# Nanobody mutations against an anti-sigma factor antagonist

The target was the anti-sigma factor antagonist from Saccharomonospora viridis.

Target sequence: MILARVTGELDLLSTPVLQQWIAQHAPRSRSQGFVLDMRDVDFFSAAGLGVLTELADHAAHHGVPWALVADTRIVLRPLYVTGLEQRLPPYRSVVDALDAVRDSVHAA

Starting nanobody, numbered sequentially along the chain: QVQLQESGGGLEQAGDSLRLSCAASGLTFSNYAVGWFRQAPGKEREFVAYITSSGKISYYTNSVKGRFTISRDNAKNTVYLQMNSLKPEDTAVYYCARGRGPLGKHDPSDVAYWGQGTQVTVSS

Modelled complex:
């Protein structure tokens, strides 16, 4: 299981780095899990939402449990305005997110 | 000569914090991921954390459970590991590692350069 933290901007120019990182490091097995911490993201655009959707699709395709950590308006508002929080429910702490992913890995 | 020099290790009590530093001489970190691995007595060297060359992504092994934070200062050619809420199981030699590319890989065999290590000991 991997905890990843994203810092700074998630916009059109910076999202390719996260996409490449996901392609290289995201788990492909149900016995593994992934936590993405976005609490240090200070700009979050529609391009950033697109990358989160791609991550969710990847995790669903491979059956990989994952969780999002977010506690700032910059990330939370776009999730709630678009309704994506139903699919991408944010946790407010890394510990809670790790526990949720661990529990999902053990249930599989 | 290419060298990675760790510093900041020591003896701490459980619950304390400690900050490790890694500085390079003879090479640059700016185009590479840099990370930390650790080796406890009788165990294999394990991945702890990496930070990508851009600094936009840092990633960690689960066992540190959000207690550790990696950061970099490319102007000083230095990477740091902030370790909070230390536990006795964090006791190990901590090694700085420079990856072979900008994103890093957490398998030790993919590390390009190792530091000499710094001891961290956490007593209960």
């Amino acid at each position: 299981m991997i905890l990843a933290r994203v810092t700074g901007e998630l916009d059109l120019l910076s999202t390719p780095v996260l996409q490449q990182w996901i392609a290289q490091h995201a788990p492909r097995s149900r016995s593994q899990g992934f936590v993405l911490d976005m609490r240090d993201v200070d700009f979050f655009s529609a391009a950033g939402l697109g990358v989160l959707t791609e991550l969710a699709d990847h995790a669903a395709h491979h059956g990989v449990p994952w969780a999002l950590v977010a506690d700032t308006r910059i990330v939370l508002r776009p999730l709630y305005v678009t309704g994506l929080e139903q699919r991408l429910p944010p946790y407010r702490s890394v510990v809670d997110a790790l526990d949720a992913v661990r529990d999902s890995v053990h249930a599989a | 000569q290419v060298q990675l020099q760790e510093s900041g290790g020591g003896l701490e009590q459980a619950g304390d914090s400690l900050r490790l530093s890694c500085a390079a001489s003879g090479l640059t970190f700016s185009n590479y991921a840099v990370g930390w691995f650790r080796q406890a007595p009788g165990k294999e060297r394990e991945f702890v954390a990496y930070i990508t060359s851009s600094g936009k992504i840092s990633y960690y092994t689960n066992s540190v459970k959000g207690r550790f934070t990696i950061s970099r200062d490319n102007a000083k050619n230095t990477v740091y590991l902030q370790m909070n809420s230390l536990k006795p199981e964090d006791t190990a030699v901590y090694y700085c590692a420079r990856g072979r590319g900008p994103l890093g890989k957490h398998d030790p065999s993919d590390v390009a350069y190792w530091g000499q290590g710094t001891q961290v000991t956490v007593s209960s």

All structures and effects on binding were predicted by computer, and none was measured.

## CDR2 and CDR3 along the target's helical face

The first mutant changed the binder's Lys105 to Arg in CDR3, where the lysine only grazed Gln24 and His25 of the target. The mutation was expected to hurt, and the starting design remained the reference. No reliable pose emerged for the mutant, so contacts could not explain the cost of a swap that preserved the charge.

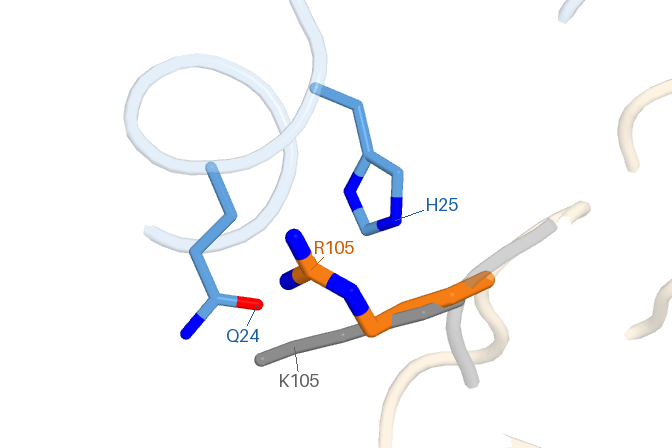
Lys105 to Arg, with the old side chain in gray, the new one in orange, and target Gln24 and His25 in blue. In every panel, a dashed line is a polar contact in that particular model; the description keeps to bonds found in a majority of the models.

In CDR2, Thr52 to Ile replaced a residue that lightly brushed the target's Trp21. This was expected to help, and the mutant became the reference. Ile52 made faint contact with target Val17 as well as Trp21. Isoleucine keeps threonine's branch near the backbone but is larger and has no hydroxyl, which probably suited the edge of this nonpolar patch.

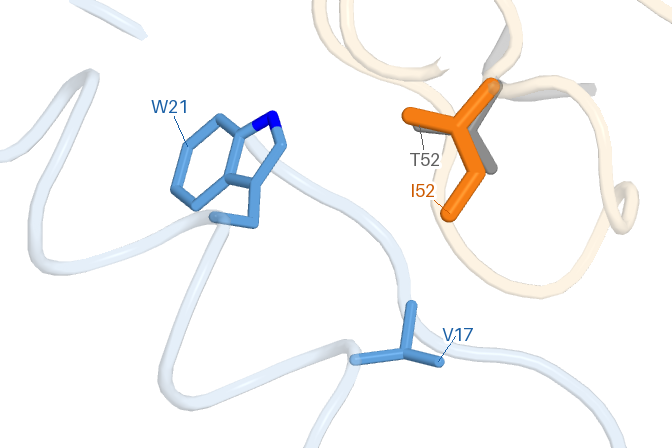
Thr52 to Ile beside target Val17 and Trp21.

Nearby, Ser54 to Arg altered a binder residue just within reach of target Val17. The change was expected to hurt badly, and Ser54 stayed. The complex could not be modelled with confidence, though a long, charged side chain may have been hard to accommodate beside the nonpolar valine.

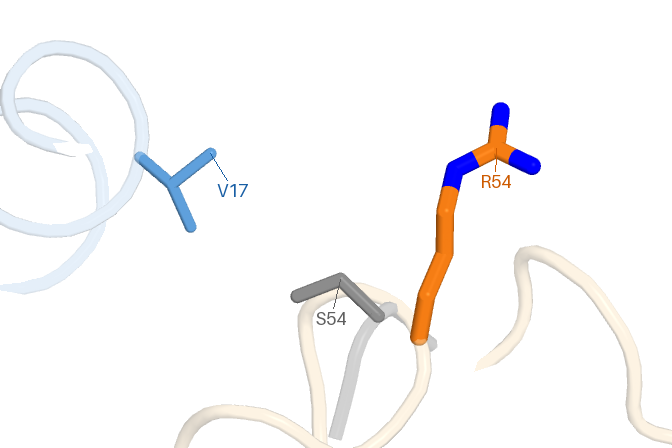
Ser54 to Arg near target Val17, with the mutant laid onto the reference pose.

Ile52 to Met revisited the binder position that skimmed target Val17 and Trp21. Methionine was expected to hurt a great deal, so the reference kept isoleucine. There was no dependable pose to inspect. Since both side chains are nonpolar, the difference suggested that the compact, branched shape of isoleucine mattered too.

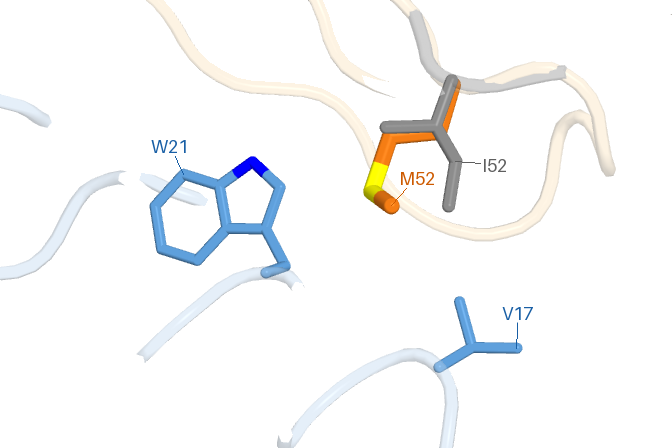
Ile52 to Met, overlaid on the reference pose with target Val17 and Trp21.

The binder's Leu103, in CDR3, rested against Gln20, Trp21 and Gln24 on the target's helical face. Mutating Leu103 to Arg was expected to hurt severely, and the change was dropped. The mutant had no convincing placement on the target. Arginine probably could not reproduce leucine's nonpolar fit against the tryptophan ring and the glutamine side chains.

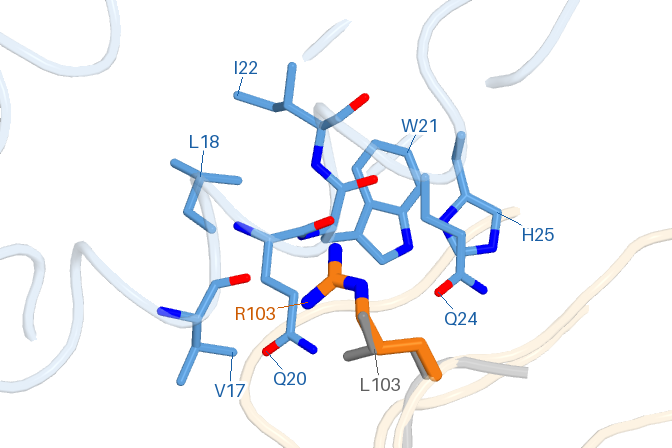
Leu103 to Arg, laid onto the reference pose among target residues including Gln20, Trp21 and Gln24.

## Between the target's strand and helix

Tyr59 to Leu changed a CDR2 residue that spanned two parts of the target. The tyrosine lay against Ile2 and Ala4 on the target's strand and Trp21 and His25 on its helix, and it formed a hydrogen bond with His25. Leucine was expected to hurt greatly, leaving Tyr59 in place. No trustworthy complex was obtained, plausibly because leucine has neither the ring's reach nor a hydroxyl to offer the histidine.

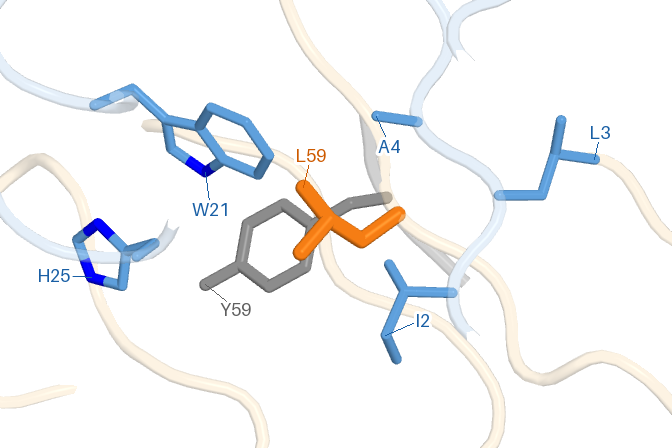
Tyr59 to Leu with target Ile2, Leu3, Ala4, Trp21 and His25.

Also in CDR2, Lys56 to Leu replaced a residue that formed a salt bridge with target Glu9, leaned on Ser14 and shared a backbone hydrogen bond with Thr7. The mutation was expected to help, and it joined Ile52 in the reference.

Leu56 kept the backbone bond and the Ser14 contact while adding contacts with target Val6 and Val17. The salt bridge was gone, as was a hydrogen bond from the backbone of the binder's Gly55 to target Thr7. Covering the valines probably outweighed these losses, since a salt bridge near a protein's surface competes with water and often contributes little.

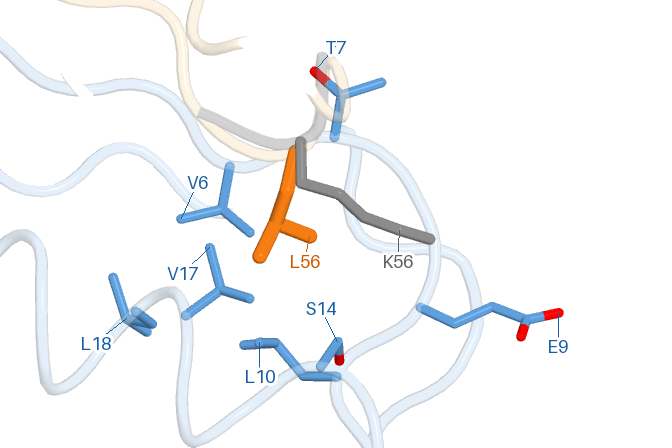
Lys56 to Leu among target residues including Val6, Thr7, Glu9, Ser14 and Val17.

## CDR3 around target Gln24

Leu103 to Gly removed the binder side chain that covered target Gln20, Trp21 and Gln24. This was expected to hurt heavily, and leucine was retained. The mutant yielded no reliable pose. Glycine would give up the packing and might loosen the loop, and together with the arginine mutant it pointed to a need for nonpolar bulk here.

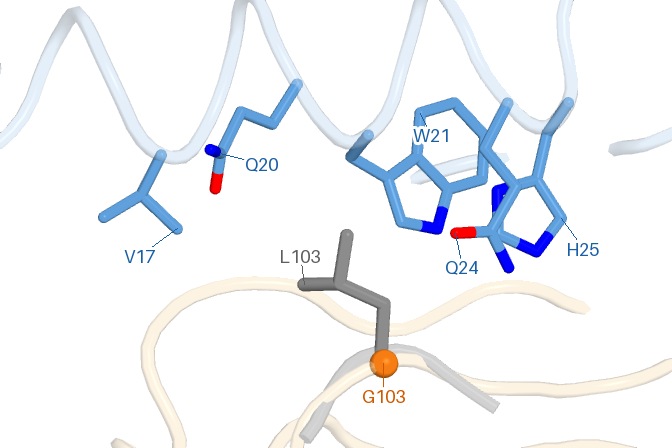
Leu103 to Gly, overlaid on the reference pose near target Gln20, Trp21 and Gln24.

Lys105 to Arg was then made in the reference carrying Ile52 and Leu56, where the lysine sat against target Gln24. This time it was expected to make no real difference, and the reference did not change. Arg105 met the same glutamine, suggesting that either long, basic side chain could supply the contact in this background.

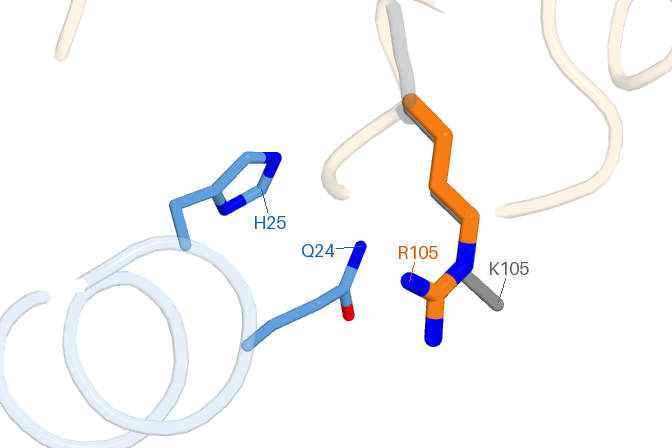
Lys105 to Arg beside target Gln24 and His25.

## The patch around target Val6, Ser14 and Val17

Leu56 to Trp enlarged the binder residue that touched target Val6, Ser14 and Val17 and bonded to the Thr7 backbone. Tryptophan was expected to hurt and was not kept. It preserved the backbone bond and the contacts with Ser14 and Val17, but reached target Leu13 in place of Val6, while the binder's Ile57 gained a contact with Val17. The broad ring may have been too large to settle against Val6 as leucine did.

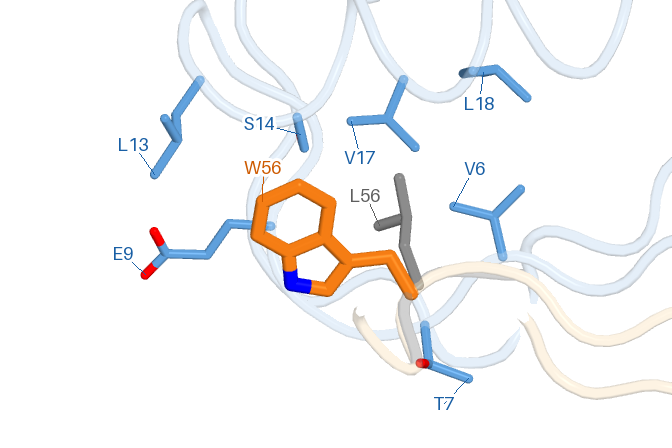
Leu56 to Trp with target residues including Val6, Leu13, Ser14 and Val17.

Leu56 to Val put a shorter side chain at the same site, facing target Val6, Ser14 and Val17. It was expected to hurt sharply, so Leu56 was carried on. No pose could be assigned with confidence. Valine, which branches right beside the backbone, probably fell short of the patch, and leucine appeared to offer the best reach and size of the residues tried.

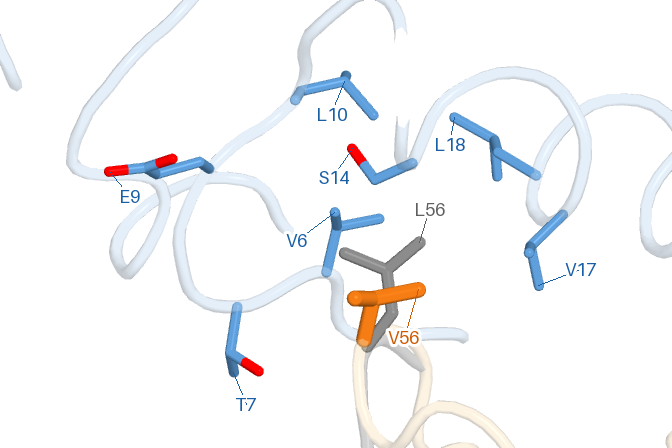
Leu56 to Val with target residues including Val6, Thr7, Ser14 and Val17.

## CDR3 near target Ile2 and Gln24

In CDR3, His106 to Ile replaced a residue that lay against Ile2 on the target's strand. The mutation was expected to help and entered the reference alongside Ile52 and Leu56. Ile106 had no persistent contact with the target, so the contacts did not explain the gain. An indirect effect on the shape of CDR3 was one possibility.

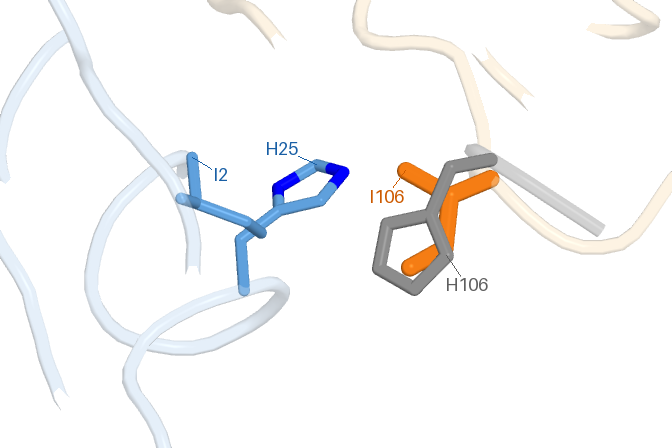
His106 to Ile near target Ile2 and His25.

With Ile106 now next to it, the binder's Lys105 still touched target Gln24, and Lys105 to Arg was tried again. It was expected neither to help nor to hurt, and lysine stayed. Arginine again held the Gln24 contact and apparently added nothing to it. Why the swap had been costly only in the starting design remained unclear.

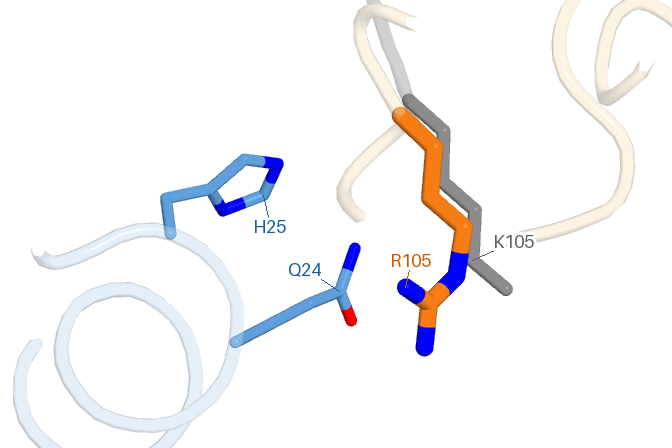
Lys105 to Arg, shown with target Gln24 and His25.

## CDR2 across the strand and helix

Ile57 to Leu moved the branch point of a CDR2 side chain that nestled against target Leu18 and Trp21. The swap was expected to hurt, and Ile57 was retained. Leu57 still touched Trp21 but lost Leu18, while the binder's Thr69 gained a hydrogen bond to target Arg5. Isoleucine's shape seemed to fit the helix better, and the new bond elsewhere apparently did not compensate.

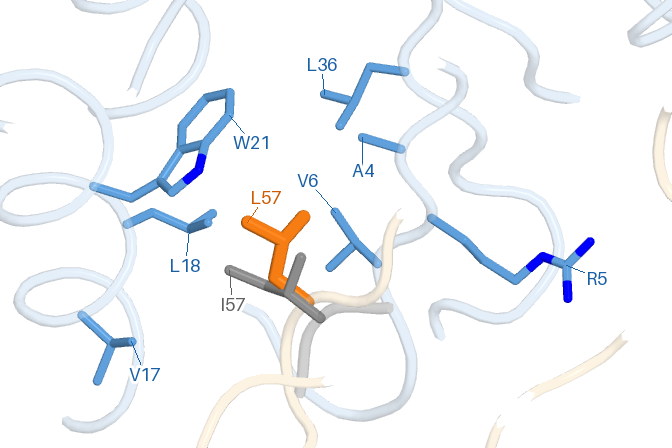
Ile57 to Leu among target residues including Arg5, Val17, Leu18 and Trp21.

Tyr59 to Leu was repeated in the reference that now included Leu56 and Ile106. The tyrosine still contacted target Ile2, Ala4, Trp21 and His25, with its hydrogen bond to the histidine. Leucine was again expected to hurt, though less than before, and was not adopted.

This time a pose could be modelled, in which Leu59 kept target Ile2, Ala4 and Trp21 but lost His25. The binder's Tyr50 gained hydrogen bonds to target Trp21 and His25, and its Leu56 reached target Leu10. However, the backbone bond between binder Asn62 and target Met1 disappeared, and target Gln24 lost both its bond to binder Gly104 and its contact with Lys105. Tyrosine therefore seemed to support the seating of neighbouring segments as well as making its own contacts.

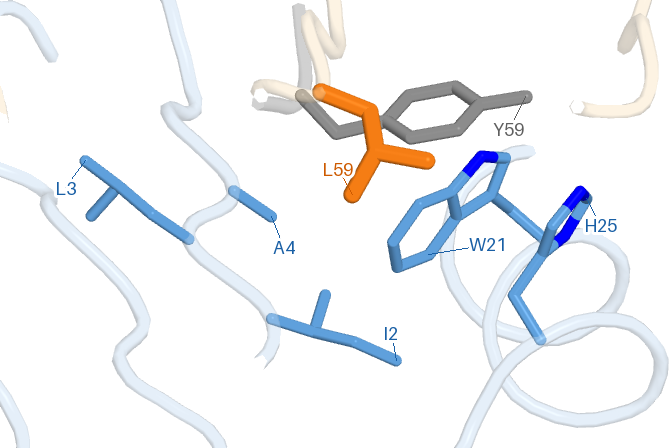
Tyr59 to Leu, shown with target Ile2, Leu3, Ala4, Trp21 and His25.

Gly55 to Phe added an aromatic ring at a CDR2 position that had only glancing contact with target Thr7. It was expected to hurt considerably, and glycine stayed. Phe55 spread over target Val6, Leu10, Ser14 and Val17, while the binder's Leu56 lost its contact with Val6. The ring probably competed for a patch that leucine already filled, and the loop may also have needed glycine's backbone freedom.

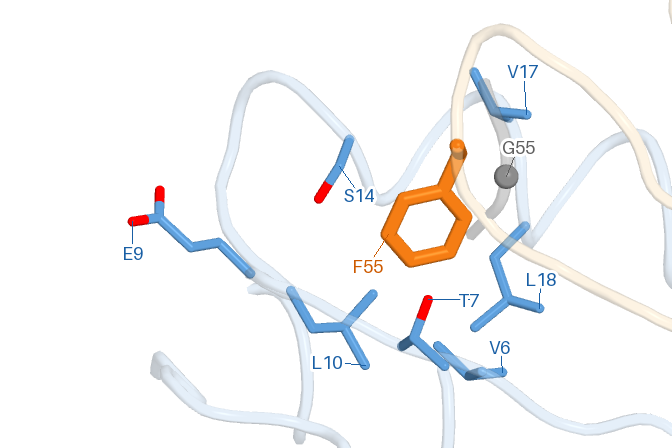
Gly55 to Phe near target Val6, Leu10, Ser14 and Val17, with the reference binder laid onto the mutant's pose.

## Hydrogen bonds around target His25

Gly104 to His changed a CDR3 residue whose backbone formed hydrogen bonds with target Gln24 and His25. Histidine was expected to hurt badly and was set aside. The mutant could not be placed reliably. Glycine may have allowed a backbone conformation that presented those bonds and was difficult for a residue with a side chain to adopt.

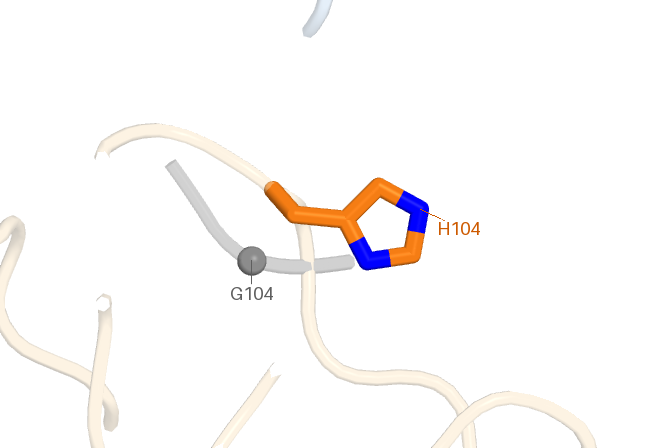
Gly104 to His, with no target residue close enough to be drawn.

Tyr59 to Lys put a flexible, charged side chain where the binder's ring met target Ile2, Ala4 and Trp21 and bonded to His25. This was expected to hurt severely, and the reference was unchanged. No credible pose was found. Lysine would probably bring its charge into a largely nonpolar site without replacing the ring's flat surface.

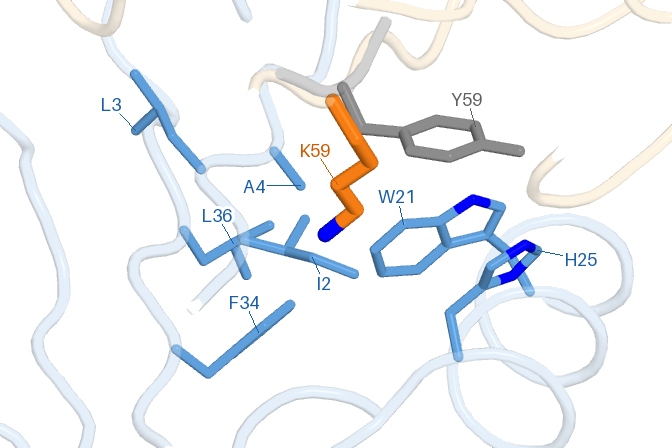
Tyr59 to Lys, laid onto the reference pose near target Ile2, Ala4, Trp21 and His25.

Tyr59 to Asn substituted a small, neutral amide for the same ring between target Ile2, Ala4, Trp21 and His25. It too was expected to hurt greatly, so tyrosine remained. The modelled complex was again too uncertain to read. Asparagine can form hydrogen bonds, but it was probably too short and polar to span the site.

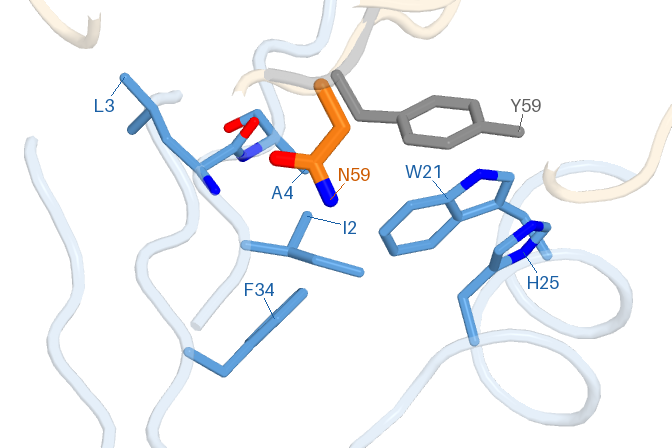
Tyr59 to Asn, overlaid on the reference pose near target Ile2, Ala4, Trp21 and His25.

## The whole interface

The best design combined Thr52 to Ile, Lys56 to Leu and His106 to Ile. Together these mutations were expected to help greatly relative to the starting nanobody, and the interface was modelled with confidence.

Final sequence: QVQLQESGGGLEQAGDSLRLSCAASGLTFSNYAVGWFRQAPGKEREFVAYIISSGLISYYTNSVKGRFTISRDNAKNTVYLQMNSLKPEDTAVYYCARGRGPLGKIDPSDVAYWGQGTQVTVSS

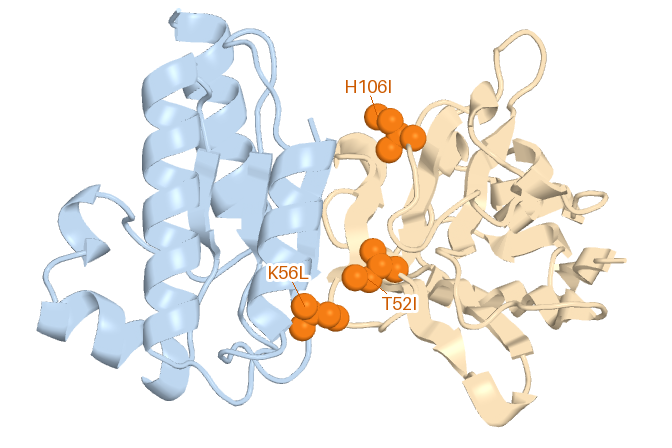
The final complex, with the target in pale blue, the binder in pale orange, and side chains that differ from the start as orange spheres.

The predictions favored a binder that paired its backbone with the target's N-terminal segment, through Leu56, Ser58, Tyr60 and Asn62 opposite target Thr7, Arg5, Leu3 and Met1. Framework residues added packing, with Tyr60 on target Leu3, Asn62 on Met1 and Lys65 on Leu98.

In CDR2, they favored closely fitted side chains: leucine at 56 over target Val6 and Val17, isoleucine at 57 against Leu18 and Trp21, and a branched, nonpolar isoleucine at 52 on the margin. Binder position 59 did best with tyrosine, which bridged strand and helix and bonded to target His25. In CDR3, the preference was for leucine at 103 against target Gln20, Trp21 and Gln24, and for glycine at 104, with its backbone bonds to Gln24 and His25. Binder position 105 accepted lysine or arginine in the later references, and 106 preferred isoleucine to histidine despite lacking a steady contact.

The predictions argued against arginine at binder positions 54 and 103, against trading Tyr59 or Leu103 for smaller or charged residues, and against bulky replacements for Gly55 and Gly104. Nonpolar character alone was not enough, since Met52, Val56, Trp56 and Leu57 were all expected to hurt. This target appeared to need a particular length and branching at each of those sites.